Antibody Fv design against a Coxiellaceae guanylate kinase

Target sequence: MDKRQRSHLFVVSAPSGAGKTSLVRALVGELDEIKISISYTTRPLRFGDCSGVDYIFINENQFQQMIRQGALLEHARVHNHHYGTSKTWVLKQLRAKKDVLLEIDWQGARQIRKLFPFAVTIFILPPSMHALRERLMKRHESNNSTGVIQRLSTAHEEIAHYIEYDYLVINDNFKSAVQDLIYIISAVRLQKEVQRMKFTKLLAELLKN

Starting Fv: VH: EVKLHQSGAELVNPGASVKISCKAPGYAQFNPFNEWVKQRPGHGLEWIGEILHGFEGTNYNEKFKDKATFTADTSSNTAYMQLSSLTSDDSAVYYCAKKTFFYWGQGTTVTVSS VL: DIELTQSPSSMYASLGERVTITCKASQDIMAFDNWFQQKPGKSPKTLIYHEDIPFDGVPSRFSGSGSGQDYSLIISSLEFEDMGIYYCLQYVEEPNTFGGGTKLELK

Computed backbone of the complex, before any changes:
Amino acid sequence: MDKRQRSHLFVVSAPSGAGKTSLVRALVGELDEIKISISYTTRPLRFGDCSGVDYIFINENQFQQMIRQGALLEHARVHNHHYGTSKTWVLKQLRAKKDVLLEIDWQGARQIRKLFPFAVTIFILPPSMHALRERLMKRHESNNSTGVIQRLSTAHEEIAHYIEYDYLVINDNFKSAVQDLIYIISAVRLQKEVQRMKFTKLLAELLKN
Amino acid sequence: EVKLHQSGAELVNPGASVKISCKAPGYAQFNPFNEWVKQRPGHGLEWIGEILHGFEGTNYNEKFKDKATFTADTSSNTAYMQLSSLTSDDSAVYYCAKKTFFYWGQGTTVTVSS
Amino acid sequence: DIELTQSPSSMYASLGERVTITCKASQDIMAFDNWFQQKPGKSPKTLIYHEDIPFDGVPSRFSGSGSGQDYSLIISSLEFEDMGIYYCLQYVEEPNTFGGGTKLELK
């Protein structure tokens, strides 16, 4: 294999409650040489959260220091909390020939496309607004209908940005949606230019007369 | 290969305005950033700013914020830059670019008569 | 603003010669750099991006290297069609900025 080939950067976005995190975890469990970037956040740790697994939880002052130091590849404010992606970690993985997957919103996706114009961007959709409502209610067993209505309105705004993405995946059947993500990543890895760099010696031998 | 097509050369009077267009082919419409660059002889390349197609975000280089105005028509996949209050210092070739400067238009020469 | 200083500003070189053009940034640009070639009367064309990745169709004689603040474009064996002006660009931080250019002429 030609070790000069750089790896790929994947971006996955979804409205809250569309099942993005579960799909991404299942995806990386099935593919080799792909890593998920763990985001920094100023959101308070919730019950069931695990620092270093779900997010790296920091305070507002620490987040602003990371911005001033240029330590973030992208960052966005979502629902009065900041989220950001480590610049150094992502670049280190890509130089180590590992694919990197970013779980970020549409604001972060725009920043990533600017820095990595060939990044592959994927938007995950629920099969219906009804399905999204049901998933949001399950997630918050003490939900009232006003809170769910507010989250559904936010999801509608987020969904409006689907047009900015390279691929759409509908998360109706979980296993099928994981397989769709595997298809996209596998297809990107098989692009002609990727394969040409990988198999330069084979192609030279096959073209001999 | 992505080809960006810019409007033709302009000869204009001092104090006038000019509007330059940049049309991308349909297959490039999903790269939302449209960059603008100025080139004067002996002055190299200067970034003027960018517009985000589809969601009308603009970022201007502070140096050009009172000179340039960006607009876009997403239905025609065309970005525009208007230059106002033209002086001889505005005589230059103006380029549009997309996908973080990987694709360039052919340039539009603007000449401000003295 | 991040300032990019190219060296040399101009040079003469012979066919077959190895040519190196440098670009020094005023701060770390984390390999978010591009190199362009511009021939007279033509628009810039991308050669190398992200330090050392050649764009599609760029001849193998073109390569890049660098890290942090220091980046180079290398032409391993100069050809006649390589005459023109070369620019570096950083796009890690707005405003995006270009180097002053390097004019490459045949000796």
């Amino acid at each position: 294999m030609d070790k000069r080939q750089r790896s790929h950067l994947f971006v996955v976005s979804a409205p809250s409650g569309a099942g993005k995190t579960s799909l991404v975890r299942a995806l990386v469990g099935e593919l080799d040489e792909i890593k998920i970037s763990i985001s920094y956040t100023t959101r308070p740790l919730r019950f069931g959260d695990c620092s270093g697994v779900d997010y790296i939880f920091i305070n507002e002052n620490q987040f602003q220091q990371m911005i001033r130091q240029g330590a973030l590849l992208e960052h966005a404010r979502v629902h009065n909390h900041h989220y950001g992606t480590s610049k150094t970690w992502v670049l280190k993985q890509l130089r180590a020939k590992k694919d990197v997957l970013l779980e970020i919103d549409w604001q972060g996706a725009r920043q990533i496309r600017k820095l990595f114009p060939f990044a592959v961007t994927i938007f995950i959709l629920p099969p219906s607004m009804h399905a999204l409502r049901e998933r949001l209610m399950k997630r918050h067993e003490s939900n009232n209908s006003t809170g769910v209505i507010q989250r559904l309105s936010t999801a509608h705004e987020e969904i409006a940005h689907y047009i900015e993405y390279d691929y759409l995946v509908i998360n109706d059947n979980f296993k099928s949606a994981v397989q769709d993500l595997i298809y996209i990543i596998s297809a990107v890895r098989l692009q002609k230019e990727v394969q040409r760099m990988k198999f330069t010696k084979l192609l030279a031998e096959l073209l001999k007369n | 290969e992505v080809k960006l097509h810019q409007s033709g050369a302009e000869l204009v009077n001092p104090g006038a305005s000019v509007k330059i267009s940049c049309k991308a082919p349909g297959y490039a419409q999903f790269n939302p950033f449209n960059e603008w660059v100025k080139q004067r002889p002996g002055h190299g390349l200067e970034w003027i700013g960018e517009i985000l197609h589809g969601f009308e975000g603009t970022n201007y280089n502070e140096k050009f914020k009172d000179k340039a105005t960006f607009t876009a028509d997403t239905s025609s996949n065309t970005a525009y830059m208007q230059l106002s209050s033209l002086t001889s210092d505005d005589s230059a070739v103006y380029y549009c670019a997309k996908k973080t400067f990987f694709y360039w238009g052919q340039g539009t020469t603007v000449t401000v008569s003295s | 603003d991040i300032e990019l200083t190219q060296s040399p500003s101009s040079m003469y070189a012979s066919l077959g010669e190895r040519v190196t053009i440098t670009c020094k940034a005023s701060q770390d640009i984390m390999a978010f750099d591009n190199w362009f070639q511009q021939k007279p009367g033509k628009s810039p064309k991308t050669l190398i991006y992200h330090e050392d990745i050649p764009f599609d169709g760029v001849p193998s004689r073109f390569s890049g290297s660098g890290s942090g603040q220091d980046y180079s474009l290398i032409i391993s064996s100069l050809e006649f069609e390589d005459m023109g002006i070369y620019y570096c660009l950083q796009y890690v931080e707005e405003p995006n900025t270009f180097g002053g250019g390097t004019k490459l002429e045949l000796k």

The site combined a nonpolar patch on the target (Leu73, Leu115, Phe116, Pro117, Phe118) with charged neighbours, including Arg95, Arg110, Lys114 and Glu164. Nothing was tested at the bench: all structures and effects on binding were model predictions. Numbering is sequential along each chain, and residues without a heavy-chain or light-chain label are the target's.

Step 1. Consider light-chain F32D and Y91F, which were predicted to worsen binding greatly. Light-chain Phe32 in CDR-L1 had rested against Leu73, Leu115 and Phe116, and light-chain Tyr91 in CDR-L3 against Leu115. The variant could not be placed reliably. A carboxylate among nonpolar side chains was the likelier cause, though the lost hydroxyl may also have mattered.

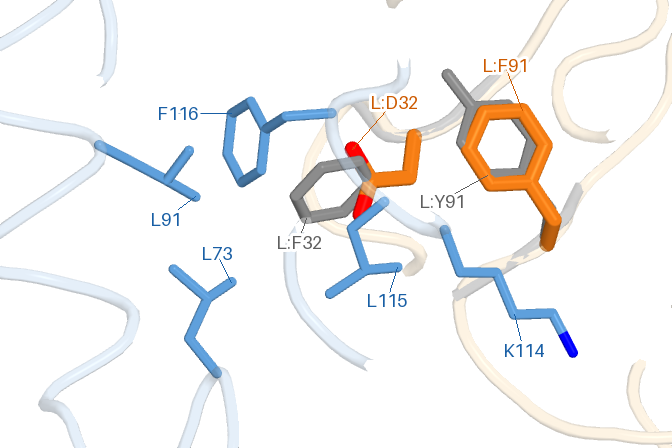
Light-chain F32D and Y91F on the earlier pose beside Leu73, Leu115 and Phe116, with old side chains gray, new ones orange and target residues blue. Each close-up shows one of several predicted models, with close polar atoms joined by dashes; the text counts only contacts that most of the models share.

Step 2. With heavy-chain K99A and light-chain E94D, predicted binding improved, and both were kept in the working design. Heavy-chain Lys99 in CDR-H3 had hydrogen-bonded to the Pro117 backbone and lain against Pro117 and Phe118; alanine only grazed Pro117. Light-chain residue 94 lost its salt bridge to Lys114. However, heavy-chain Asn31 took up a bond to the Pro117 backbone, heavy-chain Phe33 reached Arg113, and heavy-chain Thr100 settled against Lys114. Removing a long cation may have let the loops seat better on this basic surface.

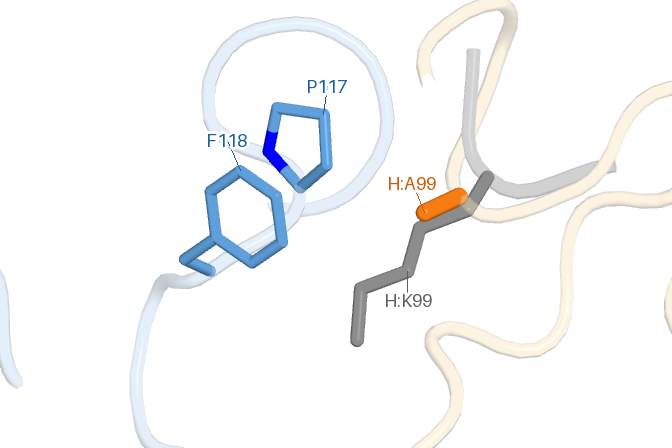
Heavy-chain K99A beside Pro117 and Phe118.

Step 3. Predicted binding after light-chain H50F and Y91E was much reduced, and no dependable pose emerged. Light-chain His50 in CDR-L2 had hydrogen-bonded to the Leu115 backbone and touched Phe116, while light-chain Tyr91 had lain against Lys114 and Leu115. A phenyl ring cannot make that hydrogen bond, and glutamate would put charge beside a leucine. Either could have been responsible.

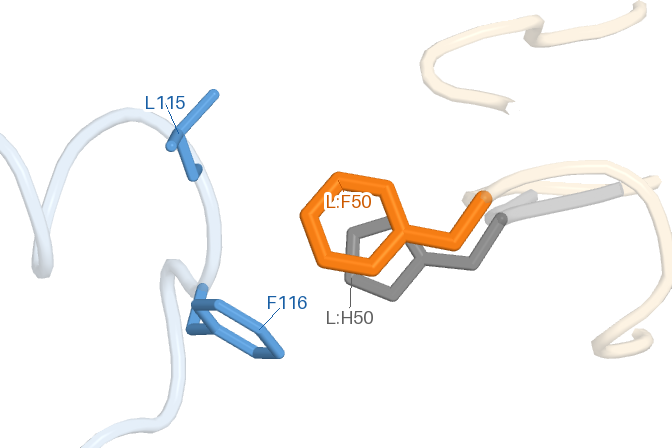
Light-chain H50F on the earlier pose, with Leu115 and Phe116.

Step 4. Engineered into the working design, heavy-chain Q29K with light-chain F32L and V92N loosened modelled binding sharply. The pose became uncertain. Heavy-chain Gln29 had made no lasting contact and light-chain Val92 had only brushed Leu115, so suspicion fell on light-chain Phe32. Leucine is nonpolar too, but may not span Leu73, Leu115 and Phe116 as the ring did.

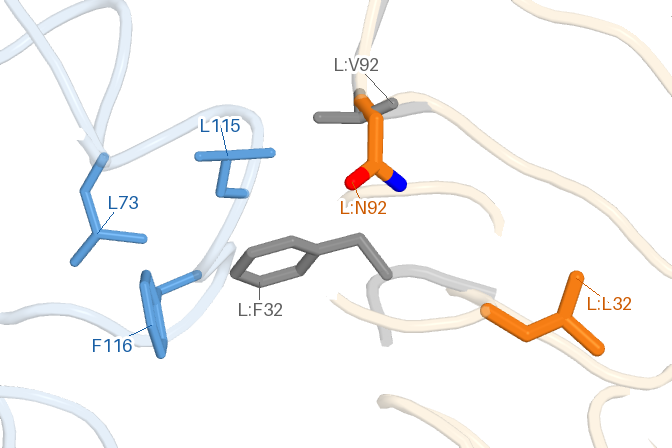
Light-chain F32L and V92N on the earlier pose, near Leu73, Leu115 and Phe116.

Step 5. Consider heavy-chain F102W with light-chain D52G and D94G, which left expected binding far weaker. Heavy-chain Phe102 had covered Pro117 and Phe118, whereas light-chain Asp52 had no stable partner and light-chain Asp94 scarcely reached Lys114. Tryptophan may have been too large, or the glycines may have slackened the loops while removing useful negative charge. Without a trustworthy pose, the cause remained open.

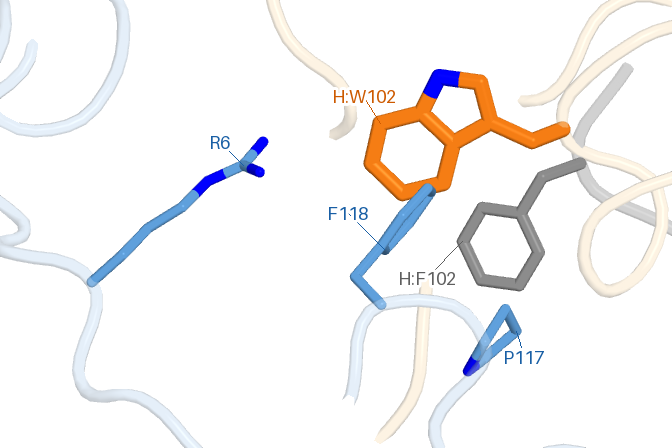
Heavy-chain F102W on the earlier pose, with Arg6, Pro117 and Phe118.

Step 6. For heavy-chain P32E and F55V with light-chain P54Q, the prediction was improved binding, and all three were carried forward. Replacing the prolines gave up heavy-chain contact with Arg113 and light-chain contact with Arg4. Heavy-chain Val55 in CDR-H2 still met Glu164 but no longer Ile163. The gain seemed to come from a rearranged CDR-H1, perhaps freed by losing its proline: heavy-chain Phe30 reached Ile163, and heavy-chain Asn31 traded its Pro117 bond for hydrogen bonds to Arg113 and Asp166.

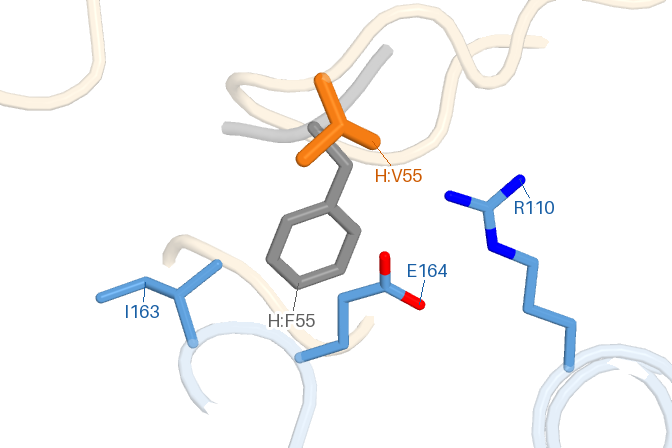
Heavy-chain F55V beside Arg110, Ile163 and Glu164.

Step 7. Computed binding after heavy-chain G54A and G57Y improved, and the pair joined the working design. Both CDR-H2 glycines had offered little to the target. Heavy-chain Ala54 now met Ile163, which heavy-chain Phe30 released, and heavy-chain Tyr57 lay against Arg110. A methyl group suits isoleucine and an aromatic face suits arginine, so either could have helped.

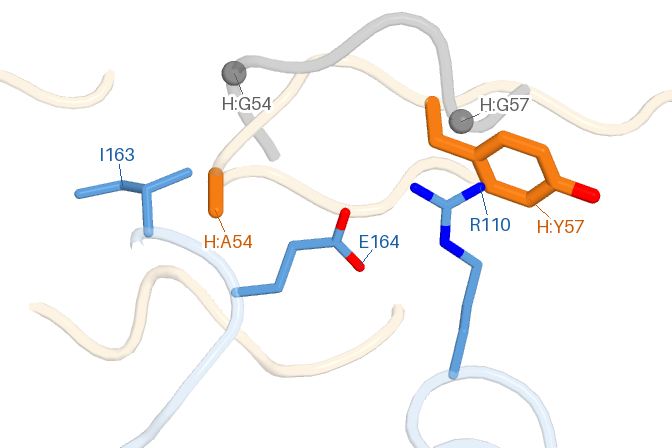
Heavy-chain G54A and G57Y with Arg110, Ile163 and Glu164.

Step 8. Introduced into the working design, light-chain I53Y and N96W greatly loosened predicted binding. Light-chain residue 53 went from skimming Arg4 to resting against Arg6. Light-chain Asn96 in CDR-L3 had hydrogen-bonded to Lys114, which tryptophan merely leaned on. Heavy-chain Glu35 lost its salt bridge to that lysine, heavy-chain Thr100 its packing there, and heavy-chain Phe33 its contact with Arg113. The indole probably disturbed the polar pocket around Lys114.

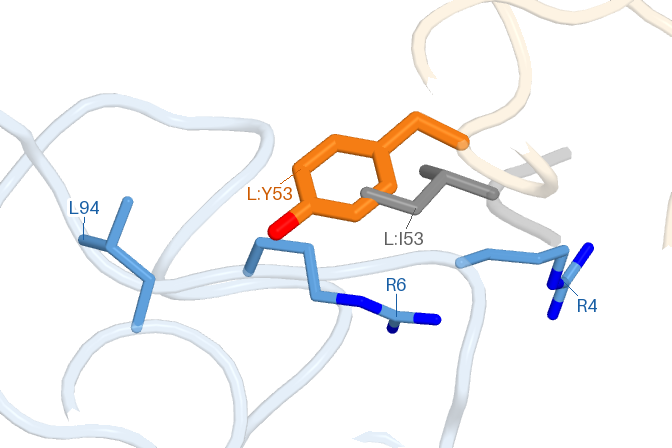
Light-chain I53Y near Arg4, Arg6 and Leu94.

Step 9. Consider light-chain D56E and N96Q, each one methylene longer, which were predicted to worsen binding markedly. Light-chain residue 56, formerly just touching Arg6 and Glu193, gained a salt bridge to Arg4 but sat near the like charge of Glu193. Light-chain Gln96 lost the hydrogen bond to Lys114. Although light-chain Asp94 now paired with that lysine, heavy-chain Glu35 let go, and heavy-chain Asn31 and Phe33 lost their bond and packing with Arg113. As in step 8, the pocket seemed to need the short asparagine.

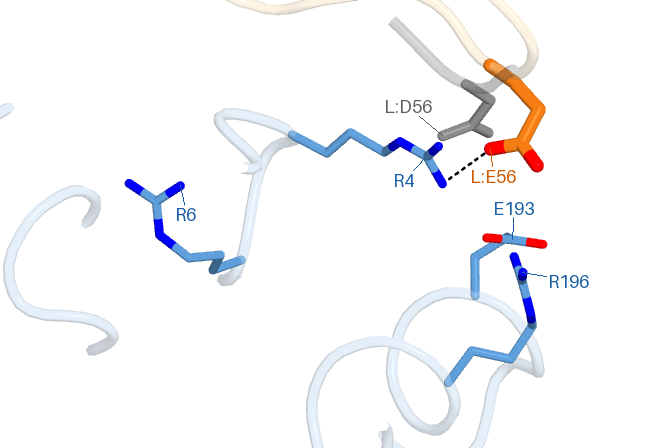
Light-chain D56E among Arg4, Arg6, Glu193 and Arg196.

Step 10. With heavy-chain Y57D and A99L, modelled binding fell steeply. Heavy-chain Asp57 stayed against Arg110 and added a salt bridge, while heavy-chain Leu99 touched Pro117 as alanine had. Yet heavy-chain Phe33 lost Arg110 and Arg113, and heavy-chain Asn31 lost its backbone bond to Arg113. Together with step 2, this suggested that bulk at heavy-chain position 99 displaced CDR-H1, though losing the tyrosine could also have contributed.

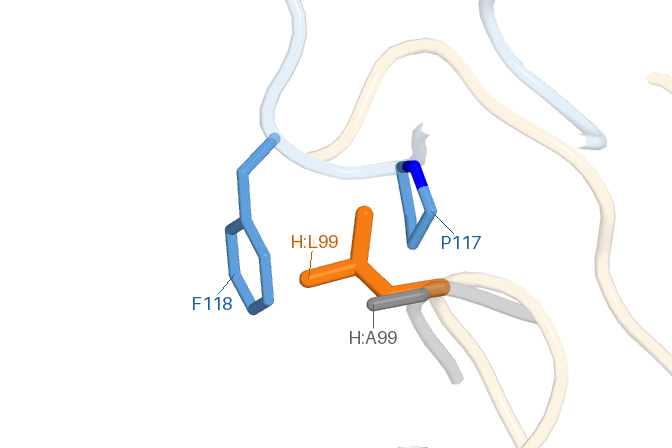
Heavy-chain A99L beside Pro117 and Phe118.

Step 11. Expected binding after heavy-chain V55I and light-chain D56Y was reduced. Heavy-chain Ile55 met Glu164 as valine had, and light-chain Tyr56 settled against Glu193, replacing a nearby like charge. Those contacts did not explain the decline. Heavy-chain Ala54 lost Ile163 and heavy-chain Phe33 lost Arg113, perhaps because the larger isoleucine nudged CDR-H2 outward.

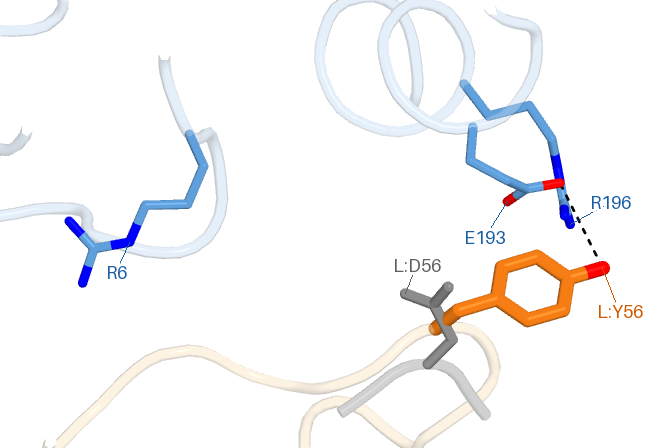
Light-chain D56Y with Arg6, Glu193 and Arg196.

Step 12. Built into the working design, heavy-chain F33D and light-chain F32Y weakened predicted binding severely. No credible placement was found. Heavy-chain Phe33 had lain across Arg110, Arg113 and Lys114, and aspartate, despite its complementary charge, could not supply that broad surface. Light-chain Tyr32 would also have brought a hydroxyl toward Leu73, Leu115 and Phe116. The two effects could not be separated.

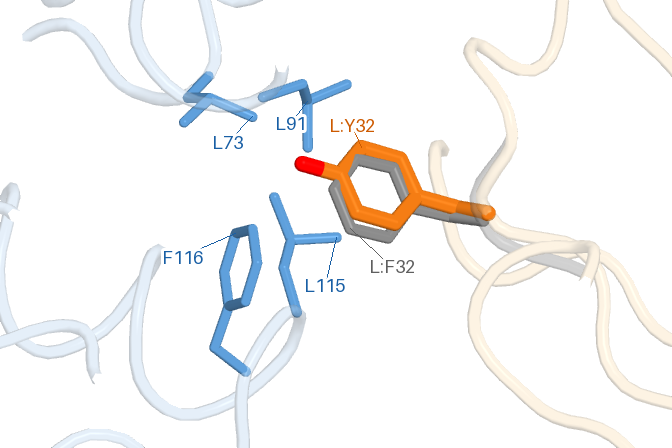
Light-chain F32Y on the earlier pose, with Leu73, Leu91, Leu115 and Phe116.

Step 13. Consider heavy-chain V55S with light-chain M30S and Q54L, which improved predicted binding and were retained. Heavy-chain Ser55 and light-chain Ser30 preserved their contacts with Glu164 and Lys87, respectively, and each added a hydrogen bond, as suits a hydroxyl beside a charged group. Light-chain Leu54 reached Arg4, where glutamine had made no lasting contact. Nearby, light-chain Asp52 gained a salt bridge to Lys3 and the light-chain Val58 backbone bonded to Arg4. These gains apparently outweighed heavy-chain Leu52 leaving Arg110.

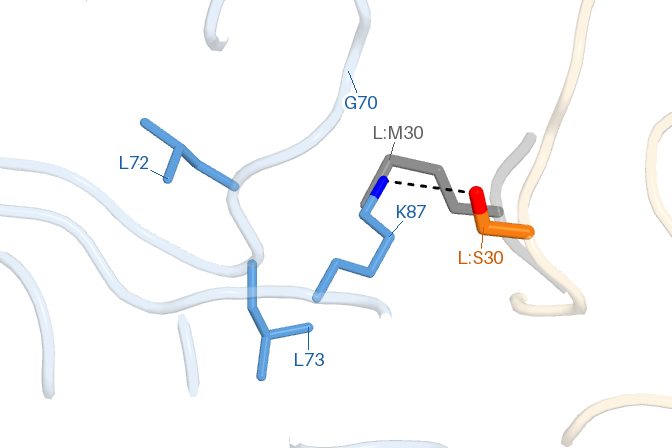
Light-chain M30S near Gly70, Leu72, Leu73 and Lys87.

Step 14. For heavy-chain E32N and T100A with light-chain A31V, the prediction was poorer binding. Heavy-chain residue 32 and light-chain residue 31 made only glancing contacts before and after. Heavy-chain Thr100 had rested against Lys114 and hydrogen-bonded to its backbone, whereas alanine touched only Pro117. Light-chain Asp94 paired with Lys114, but heavy-chain Glu35 lost that lysine, heavy-chain Phe33 lost Arg113, and light-chain Leu54 lost Arg4. The missing threonine hydroxyl was the most plausible cause.

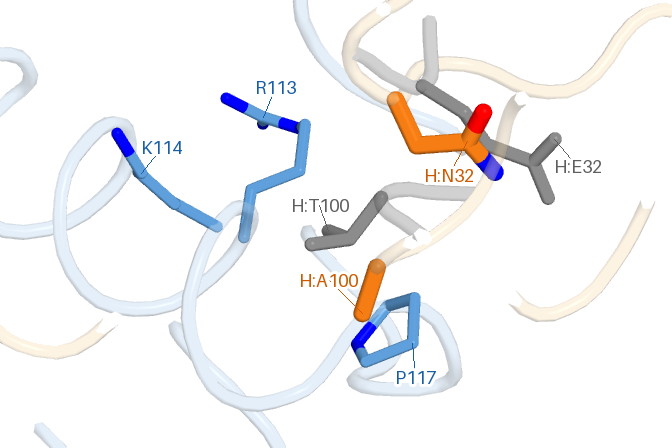
Heavy-chain T100A and E32N with Arg113, Lys114 and Pro117.

The best design came from step 13, with a confidently modelled interface and far better predicted binding than the start. It carried heavy-chain P32E, G54A, F55S, G57Y and K99A, and light-chain M30S, P54L and E94D.

Final Fv: VH: EVKLHQSGAELVNPGASVKISCKAPGYAQFNEFNEWVKQRPGHGLEWIGEILHASEYTNYNEKFKDKATFTADTSSNTAYMQLSSLTSDDSAVYYCAKATFFYWGQGTTVTVSS VL: DIELTQSPSSMYASLGERVTITCKASQDISAFDNWFQQKPGKSPKTLIYHEDILFDGVPSRFSGSGSGQDYSLIISSLEFEDMGIYYCLQYVEDPNTFGGGTKLELK

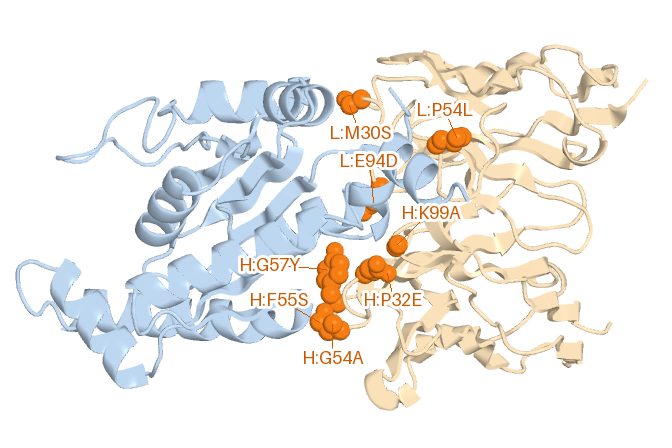
The final complex, with the target pale blue, the binder pale orange and side chains that differ from the start as orange spheres.

Although no mutation was tried alone, the predictions favored a polar pocket for Lys114, built from acidic heavy-chain Glu35 and Glu50, heavy-chain Thr100 and the short light-chain Asn96. They favored aromatic cover around it: heavy-chain Phe33 and Tyr57 on the neighbouring arginines, light-chain Phe32, His50 and Tyr91 on the Leu115 patch, and heavy-chain Phe102 on Pro117 and Phe118. Small side chains suited heavy-chain positions 54 and 99, serines suited the rim at Glu164 and Lys87, and light-chain Glu51 and Asp52 complemented Arg95 and the basic N-terminus. The predictions argued against enlarging light-chain residue 96 or heavy-chain residue 99, altering the central aromatics, or gaining a salt bridge at the expense of the heavy-chain Phe33 contact with Arg113.